# Mutating a nanobody against a TonB C-terminal domain-containing protein

The target is a TonB C-terminal domain-containing protein from unclassified Elusimicrobiota.

Target sequence: MGNRRILKRVSPVSPDWVATRSLDLTVTVRFQVLPDGRVKPGAVIQKTSGFPDIDTRAIKALSQWRFQPVEAKAGAAEVWGRVTFRFTS

Starting nanobody, numbered sequentially along the chain: QVQLVESGGGLVQAGGSLRLSCAASGRTSSLLSMGWFRQAPGKEREIVGAINLLDDSTYYADSVRGRVTISRDYAQNTVYLQMNSLKPEDTAVYYCAASPFELVDGFYSADSYDYWGQGTQVTVSS

Here is the predicted structure of the unmutated complex.
């Protein structure tokens, strides 16, 4: 995981009410990267923002990321990563 | 609006040490990650090390592991790169980089950083 480059990253869209309420929110998501560089469905919220809408936006953005492909190997094809997204005004 | 300014580069003999500084200004309280990259002539920019600004954990590339240390000074909004046992292959322009919007553990591609300094030259003579 540490040597795989991020080829495409997508930032989540922050809803207007985060800025209107002057909030500063973070959400931490654990995810797996497939050998072809896609994010495997089923990412897990490790630390919630406290708002389901925010957590959903983070997962939606992460699902669009693409990582450098690697050769698939027996027993090591899928590796866990962790990302923290920040939503602020 | 974050500005990064590197300093501390120069000429040093092999086996020597050097400390680089990265002074951050602007909206620095929002930063999630800072990192050091380097680029030697004819090569792509590569990660040297990074610091997670939420918990101060650090990452170092294998090529420099055991020879560098990243630290920070909260009062001066400054991150340091201490380099020891320098080798001629460490000769490069060193860049400071920062990200306010996302922090990805274990992924230290240049594409993960939004703000960049202009760089400081480090030259290691044999």
């Amino acid at each position: 995981m540490g040597n795989r480059r991020i080829l495409k990253r997508v930032s989540p869209v922050s809803p207007d009410w985060v800025a209107t309420r002057s909030l500063d929110l973070t959400v931490t998501v654990r995810f797996q990267v497939l050998p072809d560089g896609r994010v495997k469905p089923g990412a897990v919220i490790q630390k919630t923002s406290g708002f389901p809408d925010i957590d959903t936006r983070a997962i939606k953005a992460l699902s669009q990321w693409r990582f450098q492909p690697v050769e698939a190997k027996a027993g090591a094809a899928e590796v866990w990563g962790r990302v923290t997204f920040r939503f602020t005004s | 609006q974050v500005q990064l300014v590197e300093s501390g580069g120069g000429l040093v003999q092999a086996g020597g040490s050097l400390r680089l500084s990265c002074a951050a200004s602007g909206r620095t309280s929002s930063l999630l990650s800072m990192g050091w990259f380097r680029q030697a002539p004819g090569k792509e920019r590569e990660i040297v090390g990074a610091i997670n600004l939420l918990d101060d954990s650090t990452y170092y590339a294998d090529s420099v592991r055991g020879r560098v240390t990243i630290s920070r000074d909260y009062a001066q909004n400054t991150v340091y790169l201490q380099m020891n046992s320098l080798k001629p292959e460490d000769t490069a322009v060193y860049y400071c980089a920062a990200s306010p919007f996302e922090l990805v553990d274990g992924f230290y591609s240049a594409d993960s950083y939004d703000y960049w300094g202009q760089g400081t030259q480090v030259t290691v003579s044999s």

Nothing here is measured: all structures and effects on binding are a model's predictions.

## Candidate 1: Glu102Asp, Val104Ile, Phe107Met

In the binder's CDR3, Glu102 grazes target Thr84, Val104 grazes target Arg82, and Phe107 rests against target Arg4 and Phe67. The prediction for these three mutations reads: probably a worse binder than the starting design, which remains the running best.

The model cannot place the variant reliably. Exchanging a rigid aromatic ring for flexible methionine may cost packing, but the mutations cannot be judged separately.

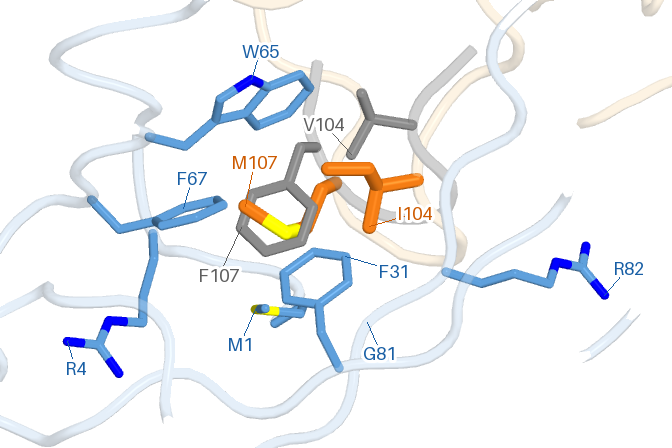
Phe107Met and Val104Ile, with old side chains gray, new ones orange, and target residues including Arg4, Phe67 and Arg82 blue. Each close-up shows one of several predicted models, with close polar atoms joined by dashes; the discussion ignores those that don't recur across predictions.

## Candidate 2: Leu54Gly, Phe107Leu, Tyr113Asp

Leu54 in CDR2 lies against target Thr84. In CDR3, Phe107 meets target Arg4 and Phe67, while Tyr113 just reaches target Arg9. By the model's reckoning, this variant is a much weaker binder than the running best.

No dependable pose emerges. Each mutation shrinks a bulky side chain, so lost nonpolar surface is a plausible cause.

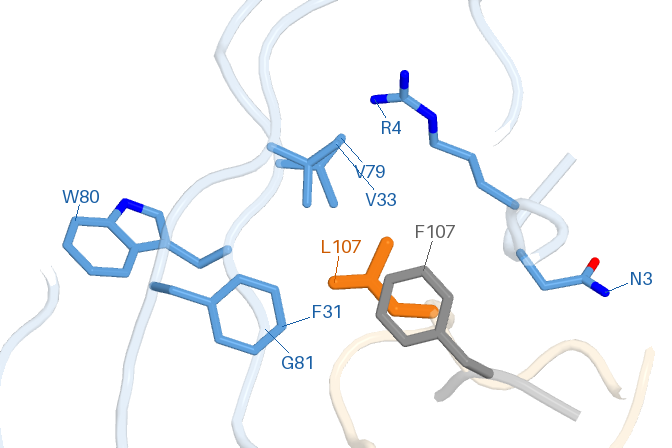
Phe107Leu with target residues including Arg4, Phe31, Val33 and Trp80.

## Candidate 3: Leu31Gln, Phe101Glu, Asp111Trp

Leu31 in CDR1 brushes target Arg86. In CDR3, Phe101 brushes target Thr84 and Phe85, and Asp111 makes a backbone hydrogen bond to target Arg9. Carrying these mutations, the binder is predicted to be severely impaired relative to the running best.

Its placement is uncertain. Making hydrophobic residues polar while swapping an acid for a bulky ring may mismatch the surface in several places.

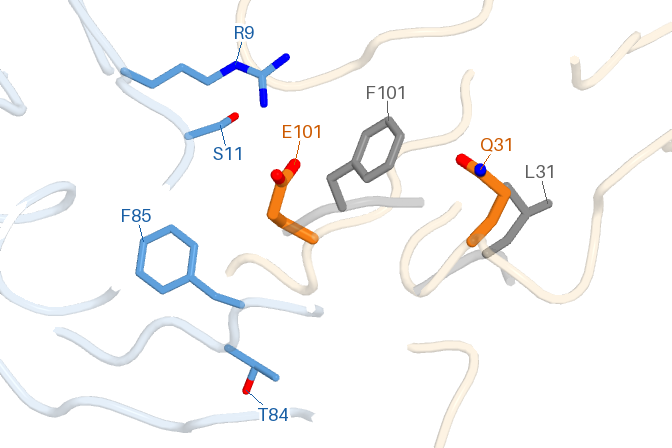
Phe101Glu and Leu31Gln, overlaid on the earlier design's pose, with target Arg9, Ser11, Thr84 and Phe85.

## Candidate 4: Leu54Arg, Asp105Ser, Gly106Asn

Binder Leu54 contacts target Thr84. In CDR3, Asp105 skims target Arg82, and Gly106 skims target Met1, Gly2 and Asn3. It would seem that these mutations leave predicted affinity far lower.

There is no trustworthy pose to inspect. A more positive charge may suit this arginine-rich site poorly, and losing glycine could restrict the loop's shape.

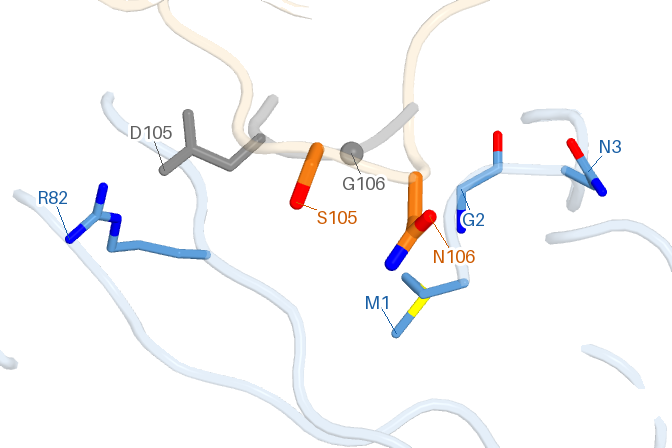
Gly106Asn and Asp105Ser, overlaid on the earlier design's pose, with target Met1, Gly2, Asn3 and Arg82.

## Candidate 5: Phe107Leu

Only binder Phe107 changes, giving up the ring that meets target Arg4 and Phe67. According to the prediction, the Phe107Leu variant binds worse than the running best.

The pose is again unresolved, but the loss now belongs to a single mutation. Leucine is also hydrophobic, so the ring's size or flatness probably matters.

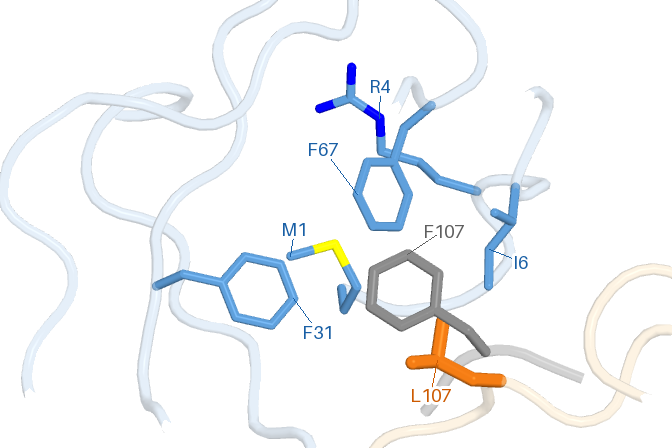
Phe107Leu with target Met1, Arg4, Ile6, Phe31 and Phe67.

## Candidate 6: Ser109Thr

Ser109 in CDR3 sits against target Arg5, and threonine keeps its hydroxyl while adding a methyl group. The model's verdict on Ser109Thr: probably a neutral change.

Thr109 holds no consistent target contact, while binder Glu102 gains a hydrogen bond to target Ser11. These shifts may offset each other. The starting design remains the running best.

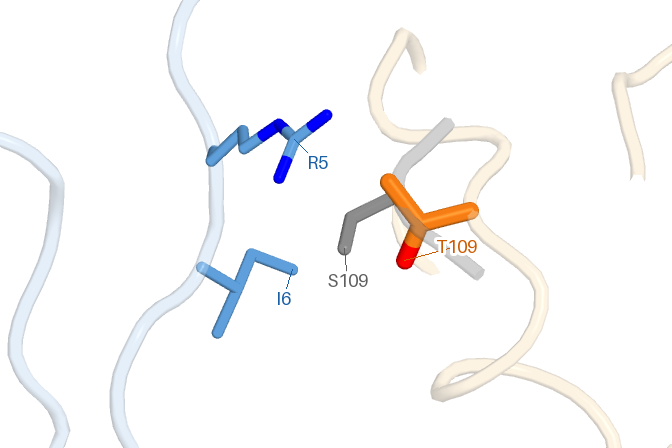
Ser109Thr with target Arg5 and Ile6.

## Candidate 7: Ser29Ile, Leu103Asn

Ser29 in CDR1 lightly touches target Arg86, as Leu103 in CDR3 does target Arg82 and Val83. The model reckons this variant a far weaker binder than the running best.

It finds no convincing pose. Polar asparagine may be a poor neighbor for the target's nonpolar Val83, though the added bulk in CDR1 could also be responsible.

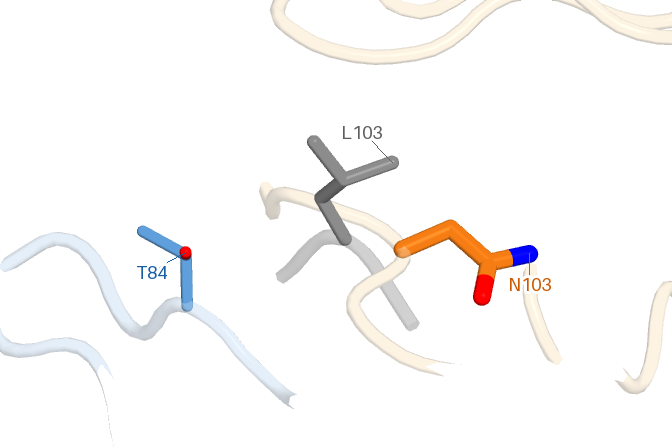
Leu103Asn, overlaid on the earlier design's pose, with target Thr84.

## Candidate 8: Asn52Ser, Ser109Thr, Ser112Ala

Asn52 in CDR2 has no lasting target contact. In CDR3, Ser109 meets target Arg5, and Ser112 grazes target Ile6 and Arg9. Carrying these mutations, the binder is greatly improved in predicted binding and becomes the running best.

Thr109 lies against target Asn3 and Arg5, and binder Leu103 gains contact with target Ile6. Contacts at binder positions 52 and 112 are unchanged. Since Ser109Thr alone is neutral, the gain seems to need at least one of its companions, perhaps through loop shape.

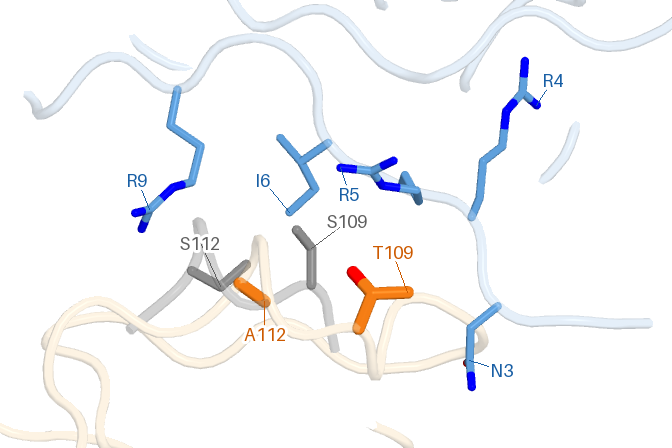
Ser109Thr and Ser112Ala with target Asn3, Arg4, Arg5, Ile6 and Arg9.

## Candidate 9: Phe101Leu

In the new running best, Phe101 nestles against target Arg9, Trp65 and Val83. It would seem that Phe101Leu leaves computed affinity about where it was, and the mutation is not kept.

Leu101 retains target Arg9 and Trp65 and trades Val83 for Phe85. Binder Glu102 gains a hydrogen bond to target Thr84, and binder Leu103 shifts from target Ile6 to Trp65. An aromatic ring appears dispensable at position 101.

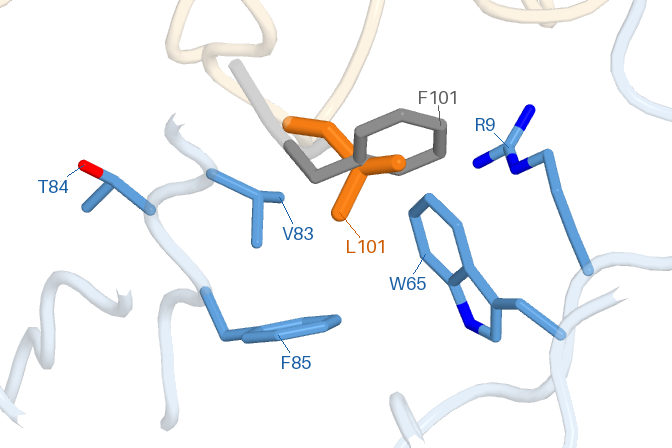
Phe101Leu with target Arg9, Trp65, Val83, Thr84 and Phe85.

## Candidate 10: Ser30Arg

Ser30 in CDR1 makes only glancing contact with target Arg86. According to the prediction, the Ser30Arg variant binds much like the running best, which stays in place.

The long arginine reaches target Thr88 and hydrogen-bonds to the backbone of target Ser89. These residues end the chain, where mobility and exposure to water may make new contacts worth little.

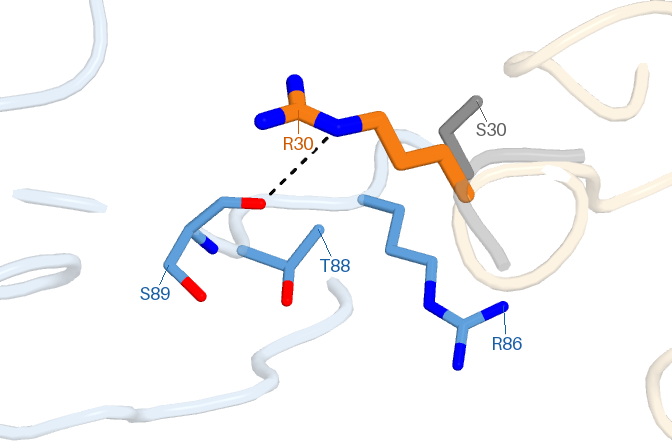
Ser30Arg with target Arg86, Thr88 and Ser89.

## Candidate 11: Asp105Ile, Phe107Leu

Binder Asp105 skims target Trp80, Gly81 and Arg82. Binder Phe107 now sits among target Arg4, Phe31, Val33, Phe67 and Gly81, with a backbone hydrogen bond to Asn3. The forecast for this pair: probably a worse binder.

Ile105 takes up contact with target Val33, Phe67 and Gly81, while Leu107 meets only target Gly2. Binder Gly106 and Tyr108 lose their backbone hydrogen bonds to target Arg4 and Asn3, respectively. Isoleucine seems to occupy part of the ring's site without fully replacing it.

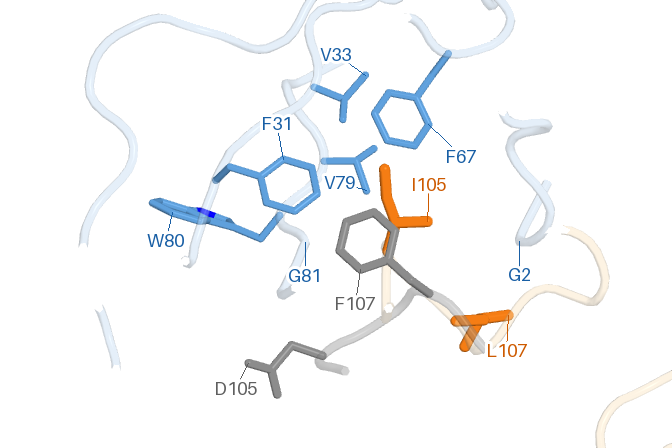
Phe107Leu and Asp105Ile, with the old binder overlaid on the new pose, near target Gly2, Val33, Phe67 and Gly81.

## Candidate 12: Phe107Leu

This time binder Asp105 stays, and only Phe107, seated by target Phe31, Val33 and Phe67, changes. By the model's reckoning, the Phe107Leu variant is a much weaker binder than the running best.

Leu107 contacts only target Met1, and the same backbone bonds from binder Gly106 and Tyr108 disappear. The ring probably anchors this stretch of CDR3. The milder loss in candidate 11 suggests that Ile105 partly compensates for its absence.

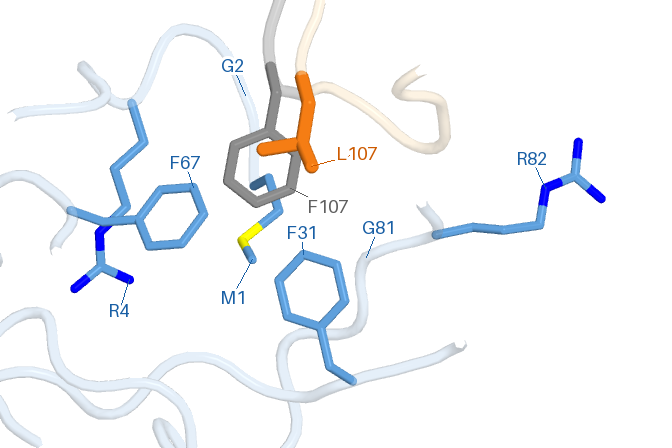
Phe107Leu with target residues including Met1, Arg4, Phe31 and Phe67.

## Candidate 13: Pro100Ile, Glu102Asp

In CDR3, Pro100 brushes target Arg86, and Glu102 pairs backbone to backbone with Thr84 in a target strand. Carrying both mutations, the binder is improved in modelled binding and becomes the running best.

Asp102 keeps that hydrogen bond, and Ile100 only grazes target Ser11. Binder Ala112 gains a backbone hydrogen bond to target Arg9, while binder Leu103 moves from target Ile6 to Trp65. Removing proline's constraint may let the loop settle better, but neither mutation is tested alone.

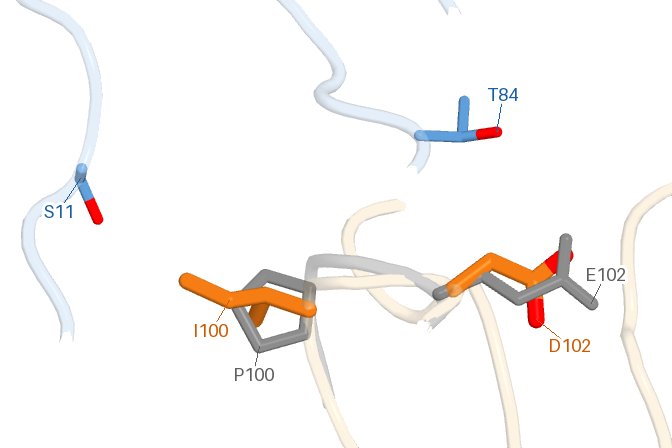
Glu102Asp and Pro100Ile with target Ser11 and Thr84.

## Candidate 14: Leu103Asn, Phe107Leu, Tyr113His

Binder Leu103 now presses against target Phe31, Trp65 and Val83, binder Phe107 fills the adjoining patch, and binder Tyr113 skims target Arg9. These mutations would seem to leave predicted affinity far lower.

The model settles on no reliable pose. Phe107Leu is already unfavorable alone, and an amide among the nonpolar neighbors of position 103 may add to the cost.

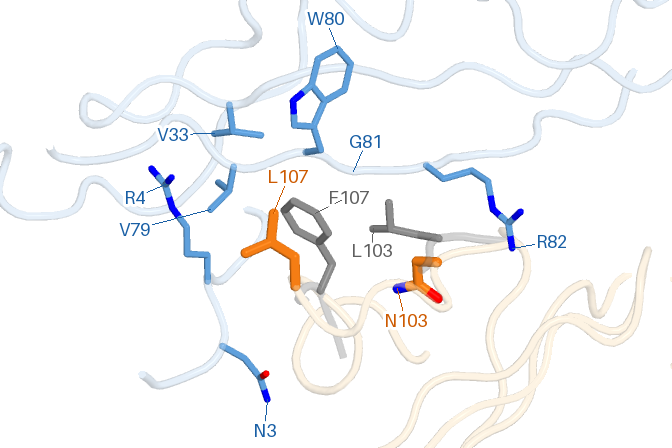
Phe107Leu and Leu103Asn with target residues including Arg4, Val33, Trp80 and Arg82.

## Candidate 15: Thr109Ser, Ala112Glu

Binder Thr109 lies along target Asn3, Arg4 and Arg5, and the backbone of binder Ala112 bonds to target Arg9. According to the prediction, this variant binds far worse than the running best.

Ser109 keeps only faint contacts. Glu112 retains the backbone bond and meets target Ile6, but forms no salt bridge. Binder Gly106 and Tyr108 lose their backbone bonds, and binder Phe107 loses target Phe31. The missing methyl, the charge beside nonpolar Ile6, or both may unsettle the loop.

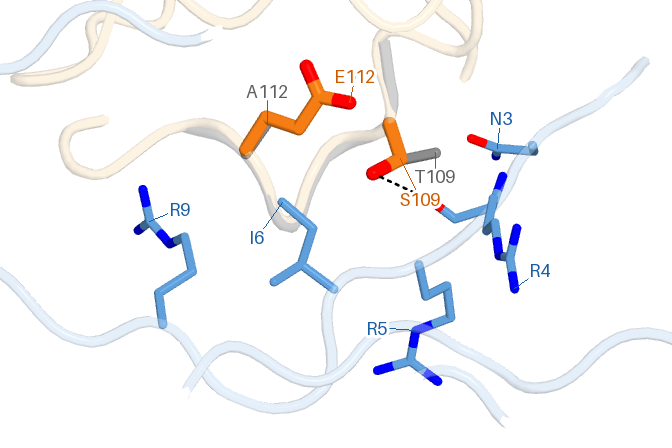
Thr109Ser and Ala112Glu with target Asn3, Arg4, Arg5, Ile6 and Arg9.

## Candidate 16: Asp105Lys, Thr109Asp

Binder Asp105 lightly touches target Trp80 through Arg82, while binder Thr109 rests along target Asn3 through Arg5. The computed verdict on these charge changes: probably a far worse binder.

Asp109 forms a salt bridge with target Arg5 but gives up Asn3 and Arg4. Lys105 finds no steady partner, and binder Phe107 loses target Arg4. The bridge may not repay the lost packing, or lysine may be repelled by the target's arginines.

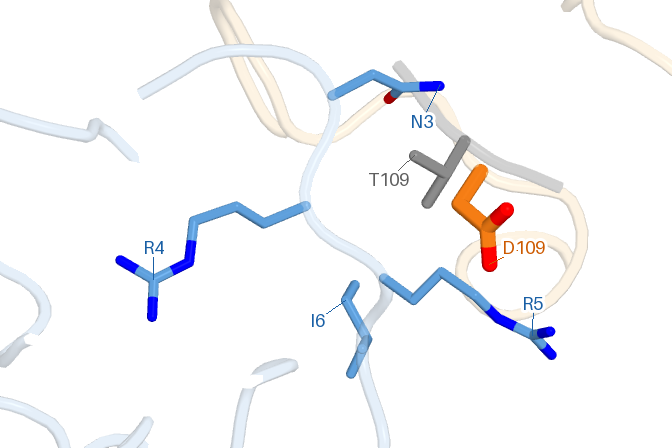
Thr109Asp with target Asn3, Arg4, Arg5 and Ile6.

## Candidate 17: Tyr113Leu

Binder Tyr113 has only marginal contact with target Arg9. Carrying Tyr113Leu, the binder is expected to be greatly impaired relative to the running best.

Leu113 grazes Arg9 too, so direct contact does not explain the drop. Elsewhere, binder Leu103 loses target Phe31, and binder Gly106 and Tyr108 lose their backbone bonds to the target. Tyrosine may support the shape of CDR3 from within the nanobody.

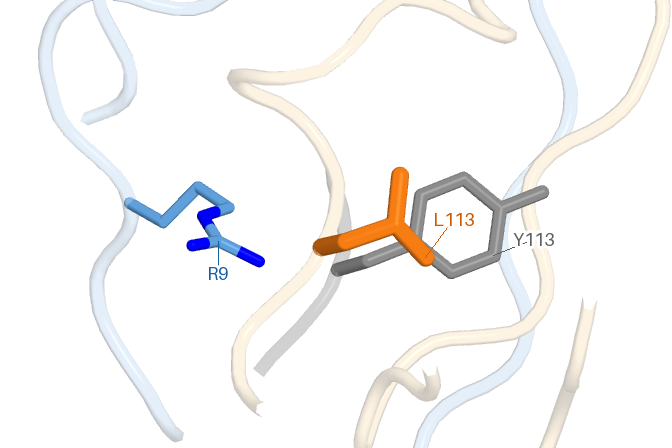
Tyr113Leu with target Arg9.

## Candidate 18: Phe101Ile

Binder Phe101 currently contacts target Arg9, Ser11, Trp65 and Phe85. It would seem that Phe101Ile leaves predicted affinity higher, making this the running best.

Ile101 exchanges target Ser11 for nonpolar Val83, and binder Thr109 gains target Ile6. The improvement comes even though binder Leu103 loses target Trp65, and binder Gly106 and Phe107 lose their interactions with target Arg4. Since leucine is neutral here in an earlier background, isoleucine's branching near the backbone may fit especially well.

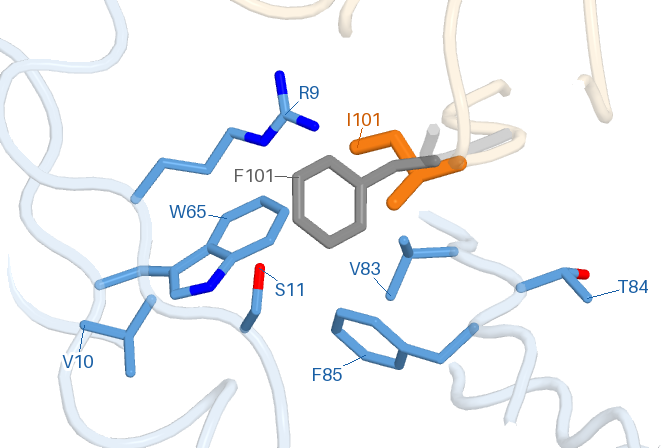
Phe101Ile with target residues including Arg9, Trp65, Val83 and Phe85.

## The final design and what the target favors

Candidate 18 is the overall best, predicted to bind far better than the start. It carries Asn52Ser, Pro100Ile, Phe101Ile, Glu102Asp, Ser109Thr and Ser112Ala, and its interface is modelled with confidence.

Final sequence: QVQLVESGGGLVQAGGSLRLSCAASGRTSSLLSMGWFRQAPGKEREIVGAISLLDDSTYYADSVRGRVTISRDYAQNTVYLQMNSLKPEDTAVYYCAASIIDLVDGFYTADAYDYWGQGTQVTVSS

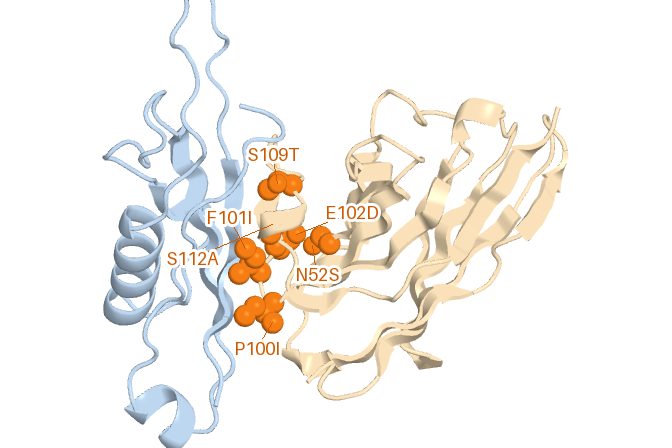
The whole final complex, with the target pale blue, the binder pale orange, and side chains that differ from the start as orange spheres.

The predictions favor an interface carried by CDR3 with a hydrophobic center. Binder position 107 prefers its aromatic ring, set against target Phe31, Val33, Phe67, Trp80 and Gly81. Position 101 accepts several hydrophobic side chains, with isoleucine favored beside target Trp65, Val83 and Phe85. Binder Leu103 covers target Phe31 and Val83 and probably should stay nonpolar, though it is never changed alone.

Around this center, binder Asp102 and Val104 pair their backbones with the target strand at Thr84 and Arg82, and binder Leu32 and Leu54 lean on the same strand. Along the target's N-terminal loop, the favored design places compact Thr109 and Ala112, while its acidic Asp111 and Asp114 form salt bridges with target Arg5 and Arg9, respectively.

The predictions argue most clearly against leucine in place of binder Phe107 or Tyr113, even though the tyrosine hardly reaches the target. Less certainly, because the evidence comes from combined mutations, they disfavor polar residues at binder positions 101 and 103, new acids at 109 and 112, and positive charges at 54 and 105.